# A nanobody against UPF0367 protein ssl1972

The target is the bacterial UPF0367 protein ssl1972: MISIDLTLKYSPMPVSVQRKEKDGAEALYQTIVTAMQGDRPQVLELTCEKQTEKKVAIMSDQISAVIVSEKDGAASAGKVPGFAALGQIVNQG

The starting nanobody, numbered sequentially along its chain, is: QLQLVESGGGLVQAGGSMRLSCAASRNILFFEMGWHRQAPGKQRELVAKIMLGTTYYADSVKGRFTISRDNTKNTVYLQMNSLKVEDTAVYYCAALDLLTLPSYWGQGTQVTVSS

In silico complex, binder last:
Amino acid sequence: MISIDLTLKYSPMPVSVQRKEKDGAEALYQTIVTAMQGDRPQVLELTCEKQTEKKVAIMSDQISAVIVSEKDGAASAGKVPGFAALGQIVNQG
Amino acid sequence: QLQLVESGGGLVQAGGSMRLSCAASRNILFFEMGWHRQAPGKQRELVAKIMLGTTYYADSVKGRFTISRDNTKNTVYLQMNSLKVEDTAVYYCAALDLLTLPSYWGQGTQVTVSS
């Protein structure tokens, strides 16, 4: 699983969705970057391939960073957990 | 949610050119748009796709086909040059929502290349 983590300008907790394949994760990353470059704020609805009932809606002008990383859950041996602990869902519904 | 309507197909002689259009019912900026084709008795195959200006072409059409999009008209085009009889197929427009992941398909348009 590949994690796409979004940091927000006014919240310390990142928002996260996951993609199964590297190509899909890269496509989502490029799409989010394009939305951040846009002239006007817009609502971005995101879904997650691991948590299929999860929906995230974010204003494009509130994103401060987007981070793509391989999900290295607690059961994965031999990897240092990067942003996995920061990948906790920020539920600001 | 997203409706896709293809147009521009028909009969053309080998060596000729044809342009297909795909009109979408709403903004396609955050979609991967593509053309697929299915010849009689064959599996549907990807022909070309475009995402945010990045393009991909199947080897069989490289140099002959060009995909493009006009986001202000919510329309995707496939310019087909130097057509061959083996390009005969039903051509389908497809869209993948890059944020939410559902995909959408048009009804298809027939392209027939005669020798």
């Amino acid at each position: 699983m590949i994690s796409i983590d979004l940091t927000l300008k006014y919240s310390p907790m990142p928002v996260s969705v996951q993609r199964k394949e590297k190509d899909g994760a890269e496509a989502l990353y490029q799409t989010i970057v394009t939305a951040m470059q846009g002239d006007r704020p817009q609502v971005l609805e995101l879904t997650c391939e691991k948590q299929t009932e999860k929906k995230v809606a974010i204003m494009s002008d509130q994103i401060s960073a987007v981070i793509v990383s391989e999900k290295d859950g607690a059961a994965s041996a031999g990897k240092v957990p990067g942003f996995a602990a920061l990948g906790q869902i920020v539920n600001q519904g | 949610q997203l409706q896709l309507v293809e147009s521009g197909g028909g009969l053309v002689q080998a060596g000729g050119s044809m342009r297909l259009s795909c009109a979408a019912s709403r903004n396609i900026l955050f979609f991967e748009m593509g053309w697929h084709r299915q010849a009689p008795g064959k599996q549907r195959e990807l022909v070309a796709k475009i995402m945010l200006g990045t393009t991909y072409y199947a080897d069989s059409v490289k140099g002959r086909f060009t995909i493009s999009r006009d986001n202000t008209k919510n329309t995707v085009y496939l310019q087909m040059n130097s057509l061959k009889v083996e390009d005969t197929a039903v051509y389908y427009c497809a869209a993948l929502d890059l944020l939410t992941l559902p995909s959408y398909w048009g009804q298809g348009t027939q392209v027939t290349v005669s020798s």

All structures and binding outcomes here are computed predictions, not measurements.

## The binder loops and the target's helical face

Trial 1 swaps binder methionine 51 to histidine and leucine 101 to glutamate. With both in place, the binder is predicted to fall far short of the starting nanobody, which remains the working design. Before the swaps, Met51 in CDR2 rests on Ala27 of the target helix, and Leu101 in CDR3 lies against target Arg19 and Glu49. Afterward, no reliable pose emerges. A new negative charge near Glu49 could be responsible, but this trial cannot separate the two swaps.

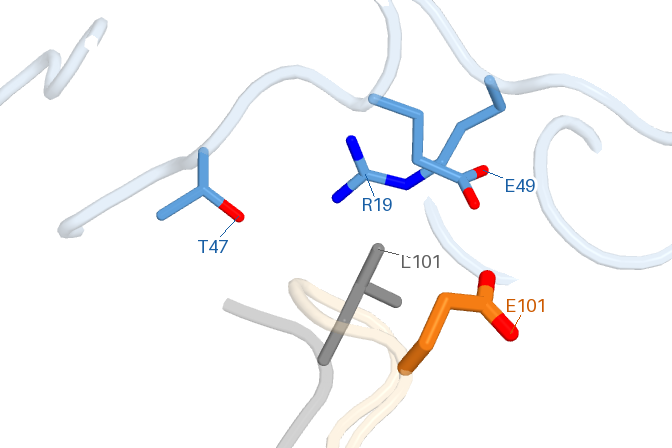
Leucine 101 to glutamate, overlaid on the earlier pose, with the old side chain gray, the new one orange, and target Arg19, Thr47 and Glu49 blue. In every panel, a dashed line is a polar contact in that particular model; the text counts only contacts that most of the models share.

Trial 2 swaps phenylalanine 30 to leucine in CDR1, methionine 51 to histidine in CDR2 and leucine 98 to tyrosine in CDR3. The predicted grip tightens, and this becomes the working design. Leu30 keeps the phenylalanine's contacts with target Thr31 and Thr34 but gives up Ala35 and Gln42. His51 stays on target Ala27, and its polar ring adds a hydrogen bond to Thr31.

Tyr98 leaves target Thr31 for Ala27 and Leu28, and its backbone hydrogen bonds to Arg19. Neighboring Leu99 also reaches target Leu28. The added bonds and nonpolar packing plausibly outweigh the losses, though no single swap can take the credit.

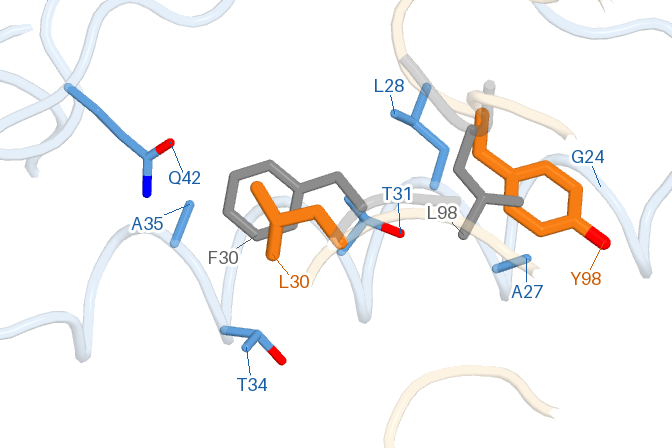
Phenylalanine 30 to leucine and leucine 98 to tyrosine, with target Ala27, Leu28, Thr31 and Thr34.

Trial 3 swaps histidine 51 to phenylalanine, leucine 101 to glycine and proline 102 to glycine. The variant is modelled as a far worse binder than the working design, and its placement is uncertain. Phenylalanine cannot supply the hydrogen bond to target Thr31, and glycine has no side chain to lay against Arg19 and Glu49. Pro102 has no steady contact to lose, although two adjacent glycines may slacken CDR3.

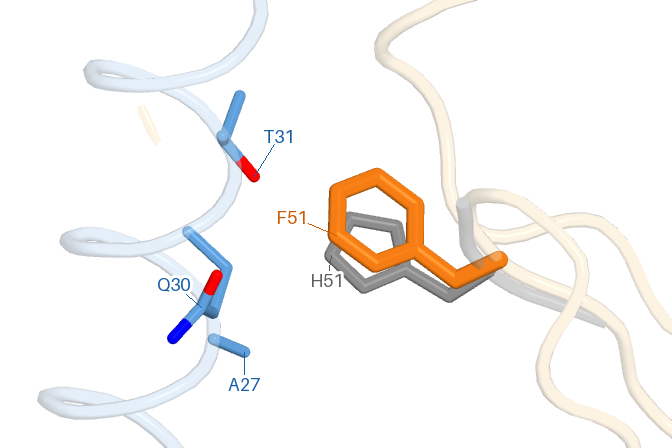
Histidine 51 to phenylalanine, overlaid on the earlier pose beside target Ala27, Gln30 and Thr31.

Trial 4 swaps binder leucine 30 to asparagine, histidine 51 to valine and threonine 100 to lysine: predicted binding is sharply down. No dependable pose remains, so only the old contacts offer clues. Asparagine is a more polar neighbor for the methyl groups of target Thr31 and Thr34, and valine cannot replace histidine's hydrogen bond. Lysine puts a long chain where compact Thr100 fits against target Glu45 and Thr47.

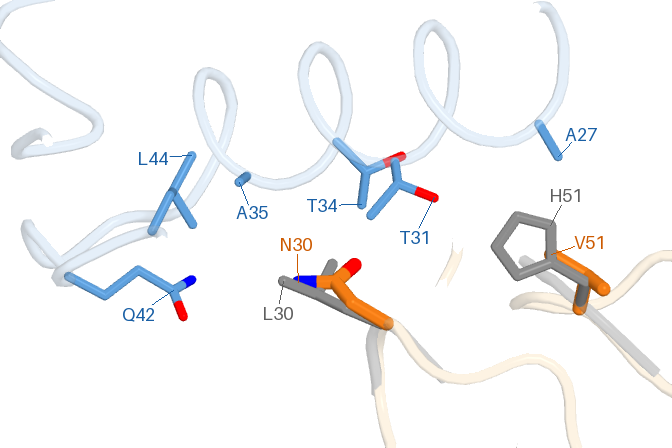
Leucine 30 to asparagine and histidine 51 to valine, overlaid on the earlier pose near target Ala27, Thr31 and Thr34.

Trial 5 swaps binder leucine 30 to tyrosine, leucine 52 to valine and threonine 100 to valine. With these in place, the binder is expected to underperform the working design by a wide margin, and it cannot be positioned with confidence. Tyrosine adds bulk beside target Thr31 and Thr34, while valine may fall short of Gln30 and Thr34, which Leu52 reaches from CDR2. Val100 keeps threonine's shape but lacks its hydroxyl. Any of these could contribute.

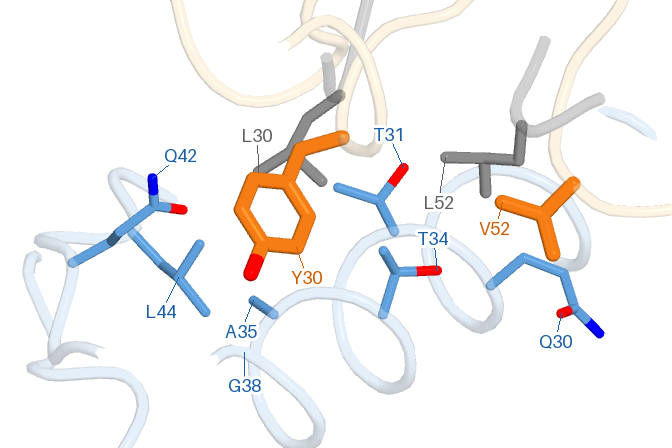
Leucine 30 to tyrosine and leucine 52 to valine, with target Gln30, Thr31, Thr34 and Ala35.

## CDR3 beside the target's strands

Trial 6 swaps only leucine 101 to glutamate. The modelled grip loosens greatly, leaving no trustworthy pose. Leucine's partners, target Arg19 and Glu49, have charged tips but hydrocarbon stems that a nonpolar side chain can cover. Glutamate might attract the arginine, yet lost packing or repulsion from Glu49 seems to dominate. This swap alone could account for trial 1.

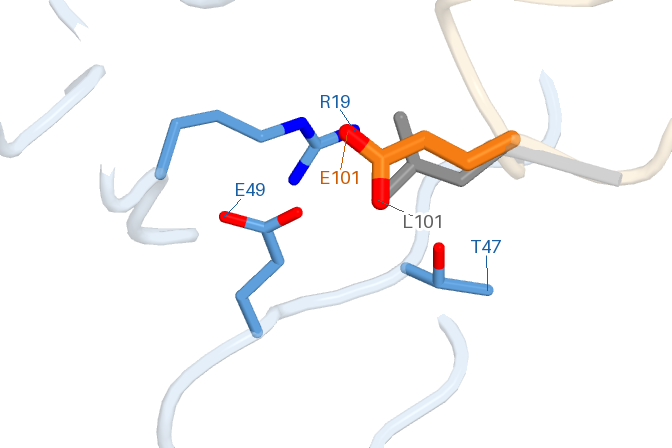
Leucine 101 to glutamate, with target Arg19, Thr47 and Glu49.

Trial 7 swaps histidine 51 to phenylalanine, leucine 99 to isoleucine and leucine 101 to tryptophan. The result is a much poorer predicted binder with no settled placement. In the working design, Leu99 nestles among target Leu28, Thr31, Leu44 and Leu46, while its backbone hydrogen bonds to Arg19 and the backbone of Thr47. Isoleucine branches closer to the backbone and may disturb that fit. Tryptophan may crowd target Arg19 and Glu49, and Phe51 cannot bond to Thr31.

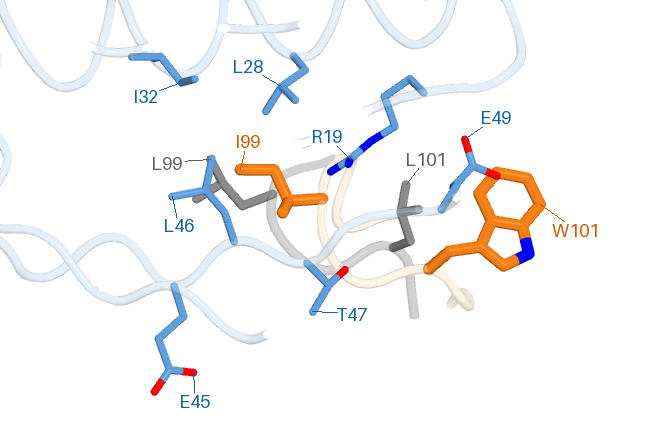
Leucine 99 to isoleucine and leucine 101 to tryptophan, overlaid on the earlier pose near target Arg19, Leu28, Leu46 and Glu49.

Trial 8 swaps binder leucine 30 to phenylalanine, leucine 99 to asparagine and threonine 100 to histidine: computed binding drops steeply, with no credible pose. The starting design accommodates Phe30, so suspicion falls on CDR3. Asparagine would bring a polar amide among the target's leucines, and histidine may fit poorly against target Glu45 and Thr47.

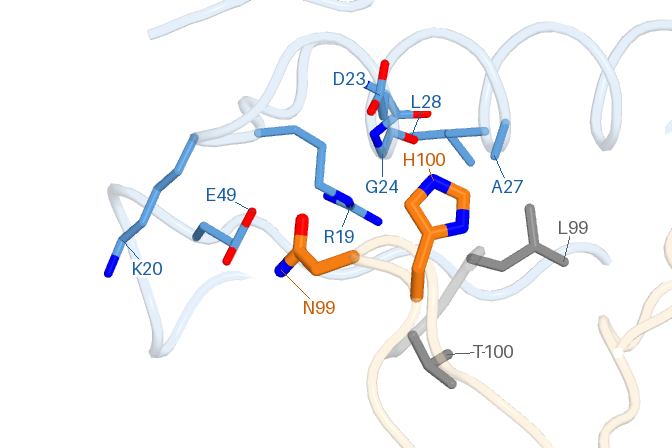
Leucine 99 to asparagine and threonine 100 to histidine, overlaid on the earlier pose with target Arg19, Ala27, Leu28 and Glu49.

## The rim and center of the interface

Trial 9 swaps binder leucine 29 to glutamate in CDR1 and leucine 96 to histidine in CDR3. With this pair in place, the binder is predicted to far outperform the working design, and both swaps are carried forward. Neither leucine has a steady target contact. Afterward, binder Glu29 only grazes target Thr34, His96 has no consistent partner, and Tyr98 loses its contact with target Leu28. The contacts do not explain the gain.

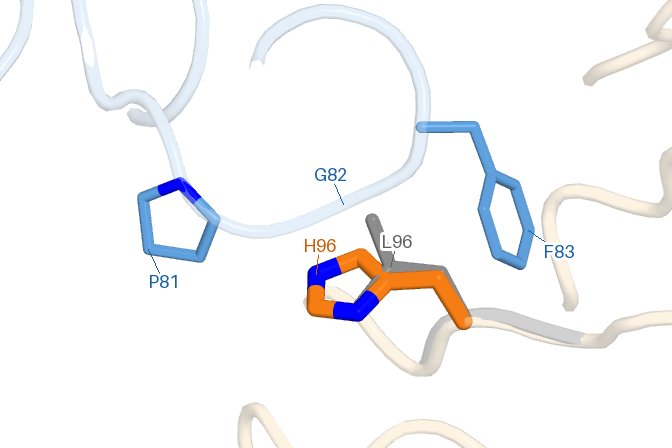
Leucine 96 to histidine, with the old binder overlaid on the new pose and target Pro81, Gly82 and Phe83 drawn.

Trial 10 swaps leucine 99 to histidine and leucine 101 to histidine. The predicted grip becomes far looser, and the binder's position is unresolved. Flat, polar rings probably substitute poorly for the leucines, one lying against target Leu28, Thr31 and Leu46, the other against Arg19 and Glu49.

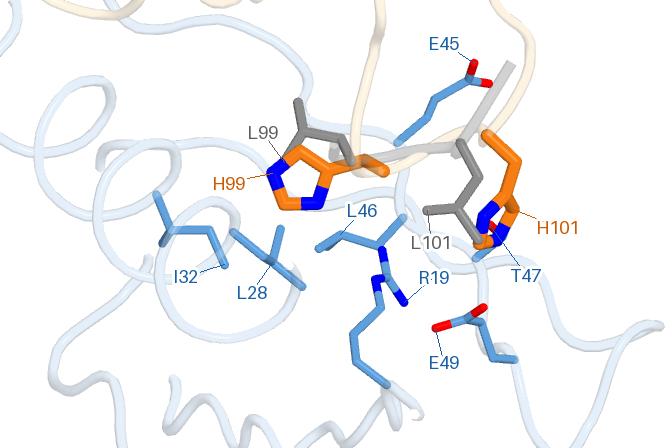
Leucines 99 and 101 to histidine, overlaid on the earlier pose near target Arg19, Leu28, Leu46 and Glu49.

Trial 11 swaps binder glutamate 32 to glycine, leucine 52 to asparagine and leucine 99 to proline. This is computed to be a far worse binder, without a reliable pose. Glu32 in CDR1 has no steady target contact, whereas Leu52 covers target Gln30 and Thr34. Proline lacks a backbone amide hydrogen and restricts the chain, so it may disrupt both the packing at 99 and the backbone pairing with target Thr47.

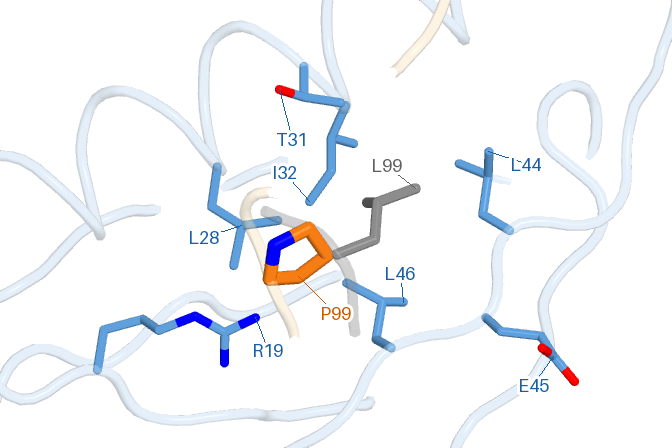
Leucine 99 to proline, overlaid on the earlier pose among target Leu28, Thr31, Leu44 and Leu46.

Trial 12 swaps proline 102 to glycine: predicted binding is up, and the variant becomes the working design. Neither residue touches the target steadily, but nearby contacts change. Tyr98 regains target Leu28 and Leu99 picks up Leu44, while Thr100 stops packing against Thr47. A more flexible backbone may let CDR3 settle onto the target's leucines. The same swap was part of trial 3, so a losing combination can contain a swap that helps in another setting.

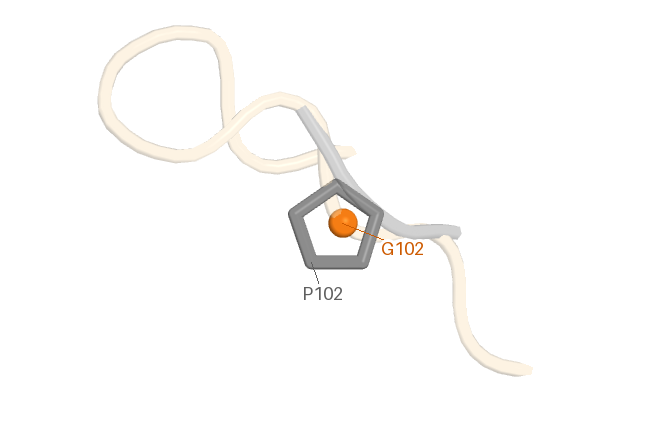
Proline 102 to glycine, with no target residue close enough to draw.

## CDR3 around target Leu28 and Arg19

Trial 13 swaps tyrosine 98 to leucine. With leucine restored, the binder is predicted to underperform the working design. The backbone bond to target Arg19 and the contact with Ala27 survive, but the contact with Leu28 disappears. Tyrosine's broad ring appears to cover more of the helix.

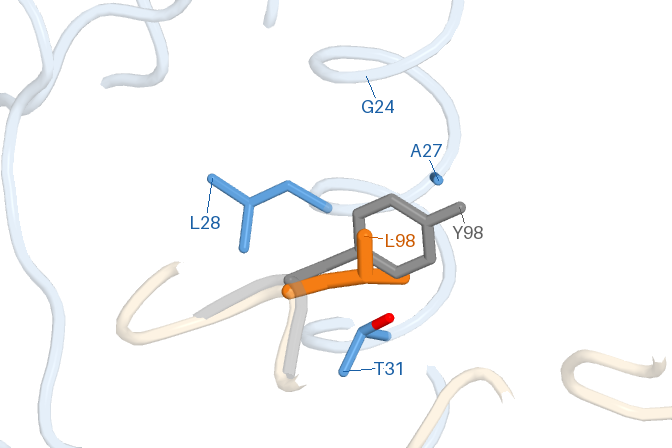
Tyrosine 98 to leucine, with target Gly24, Ala27, Leu28 and Thr31.

Trial 14 combines tyrosine 98 to leucine with leucine 101 to asparagine. The modelled grip loosens severely. Leu98 again misses target Leu28, and Asn101 trades packing against Arg19 and Glu49 for a hydrogen bond to Glu49. The loss exceeds that in trial 13, suggesting that the new bond does not repay the lost nonpolar contact.

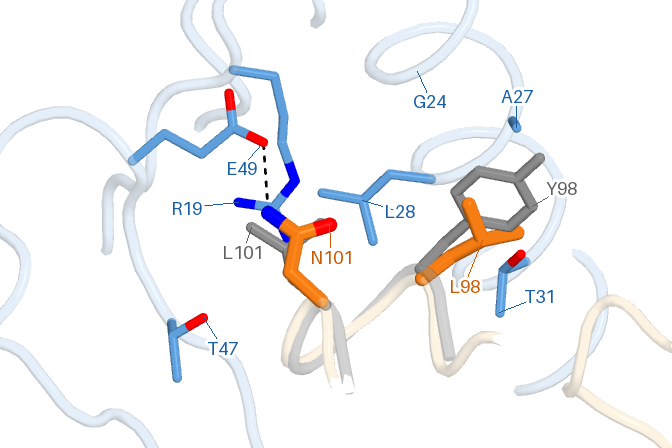
Tyrosine 98 to leucine and leucine 101 to asparagine, with target Arg19, Ala27, Leu28 and Glu49.

Trial 15 swaps leucine 99 to serine. The variant is a worse predicted binder than the working design. Its backbone still bonds to target Arg19 and Thr47, but the small side chain no longer reaches Leu28, Thr31, Leu44 or Leu46. Filling that space evidently adds something the backbone bonds cannot provide.

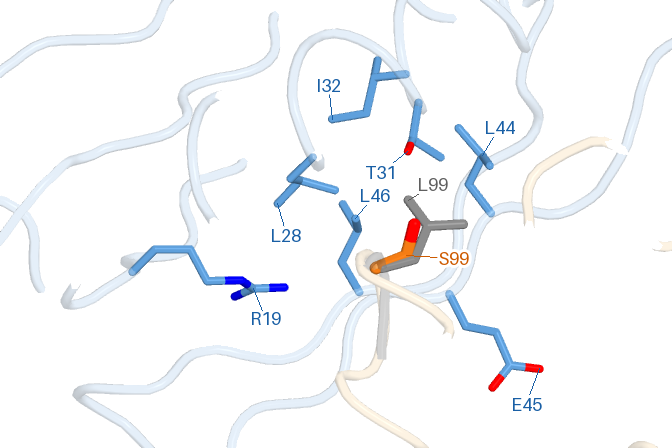
Leucine 99 to serine, with target Leu28, Thr31, Leu44 and Leu46.

Trial 16 swaps leucine 99 to glutamine: computed binding is down against the working design. Glutamine keeps all of leucine's contacts and even adds a hydrogen bond to the backbone of target Glu45, so the contacts alone do not explain the loss. Stripping water from an amide to bury it among leucines probably costs more than the bond returns.

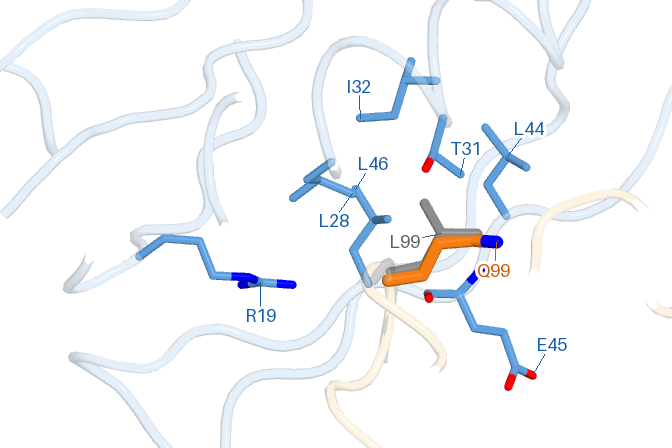
Leucine 99 to glutamine, with target Leu28, Leu44, Glu45 and Leu46.

Trial 17 swaps histidine 51 to methionine, tyrosine 98 to leucine and leucine 101 to glycine. With these in place, the binder is expected to trail the working design badly, and no convincing pose is found. The swaps remove the side chains that bond to target Thr31, span Ala27 and Leu28, and cover Arg19 and Glu49. These losses may compound one another.

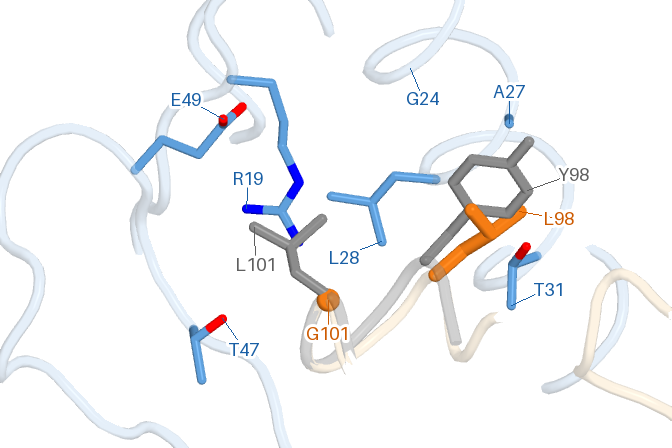
Tyrosine 98 to leucine and leucine 101 to glycine, overlaid on the earlier pose near target Arg19, Leu28 and Glu49.

Trial 18 swaps histidine 51 to phenylalanine, tyrosine 98 to proline and leucine 101 to glycine. The predicted grip weakens greatly, and the pose shifts. Phe51 touches target Ala27 without bonding to Thr31. Pro98 retains Ala27 and the backbone bond to Arg19 but misses Leu28. Gly101 makes no lasting contact, and Thr100 comes away from target Glu45. The losses are too widespread to assign to one swap.

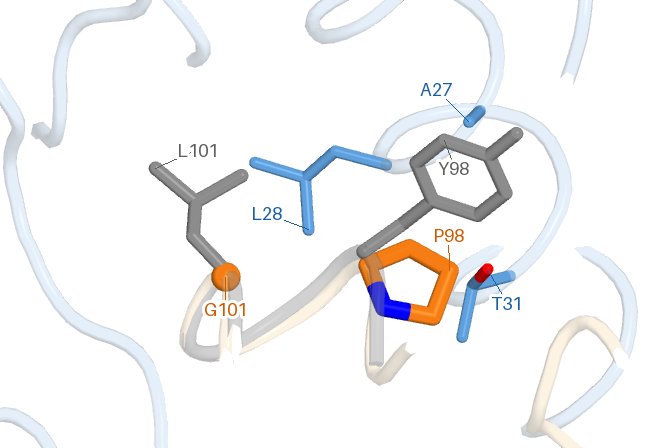
Tyrosine 98 to proline and leucine 101 to glycine, with the old binder overlaid on the new pose near target Ala27, Leu28 and Thr31.

Trial 19 swaps tyrosine 98 to methionine. The variant is modelled as a worse binder than the working design. Met98 keeps only the backbone bond to target Arg19, losing Ala27 and Leu28, and Leu99 also parts from Leu28. Together with trial 13, this suggests that the ring's shape matters beyond simple hydrophobicity.

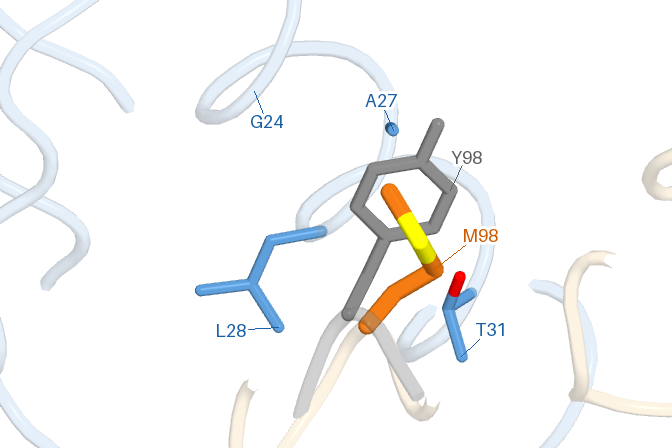
Tyrosine 98 to methionine, with target Gly24, Ala27, Leu28 and Thr31.

## The whole interface

The best design comes from trial 12. It has a confidently modelled interface and is predicted to bind far better than the start. It carries binder Glu29, Leu30, His51, His96, Tyr98 and Gly102.

Its sequence is: QLQLVESGGGLVQAGGSMRLSCAASRNIELFEMGWHRQAPGKQRELVAKIHLGTTYYADSVKGRFTISRDNTKNTVYLQMNSLKVEDTAVYYCAAHDYLTLGSYWGQGTQVTVSS

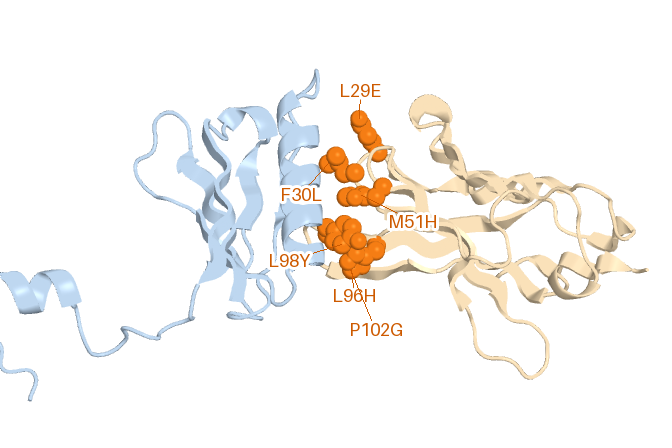
The final complex, with the target pale blue, the binder pale orange and side chains that differ from the start as orange spheres.

The predictions favor an interface carried by binder positions 98 to 101. Position 98 suits a tyrosine ring across target Ala27 and Leu28. Position 99 suits leucine, filling the space among target Leu28, Thr31, Leu44 and Leu46. Compact Thr100 rests on target Glu45, and Leu101 supplies a nonpolar surface for Arg19 and Glu49. Backbone hydrogen bonds tie this stretch to target Arg19 and Thr47, and glycine is preferred to proline just beyond it, at 102.

Along the target helix, the favored design uses binder His51 to hydrogen bond to Thr31, with leucines at 30 and 52 packing around Thr34. These choices, like Thr100, are never tested singly. Binder Glu29 and His96 are favored as a pair, for reasons the contacts do not reveal.

The predictions argue against leucine or methionine at 98, small or polar side chains at 99, and acidic or amide side chains at 101. At 99 and 101, an extra hydrogen bond is predicted to be a poor trade for a well-fitting leucine.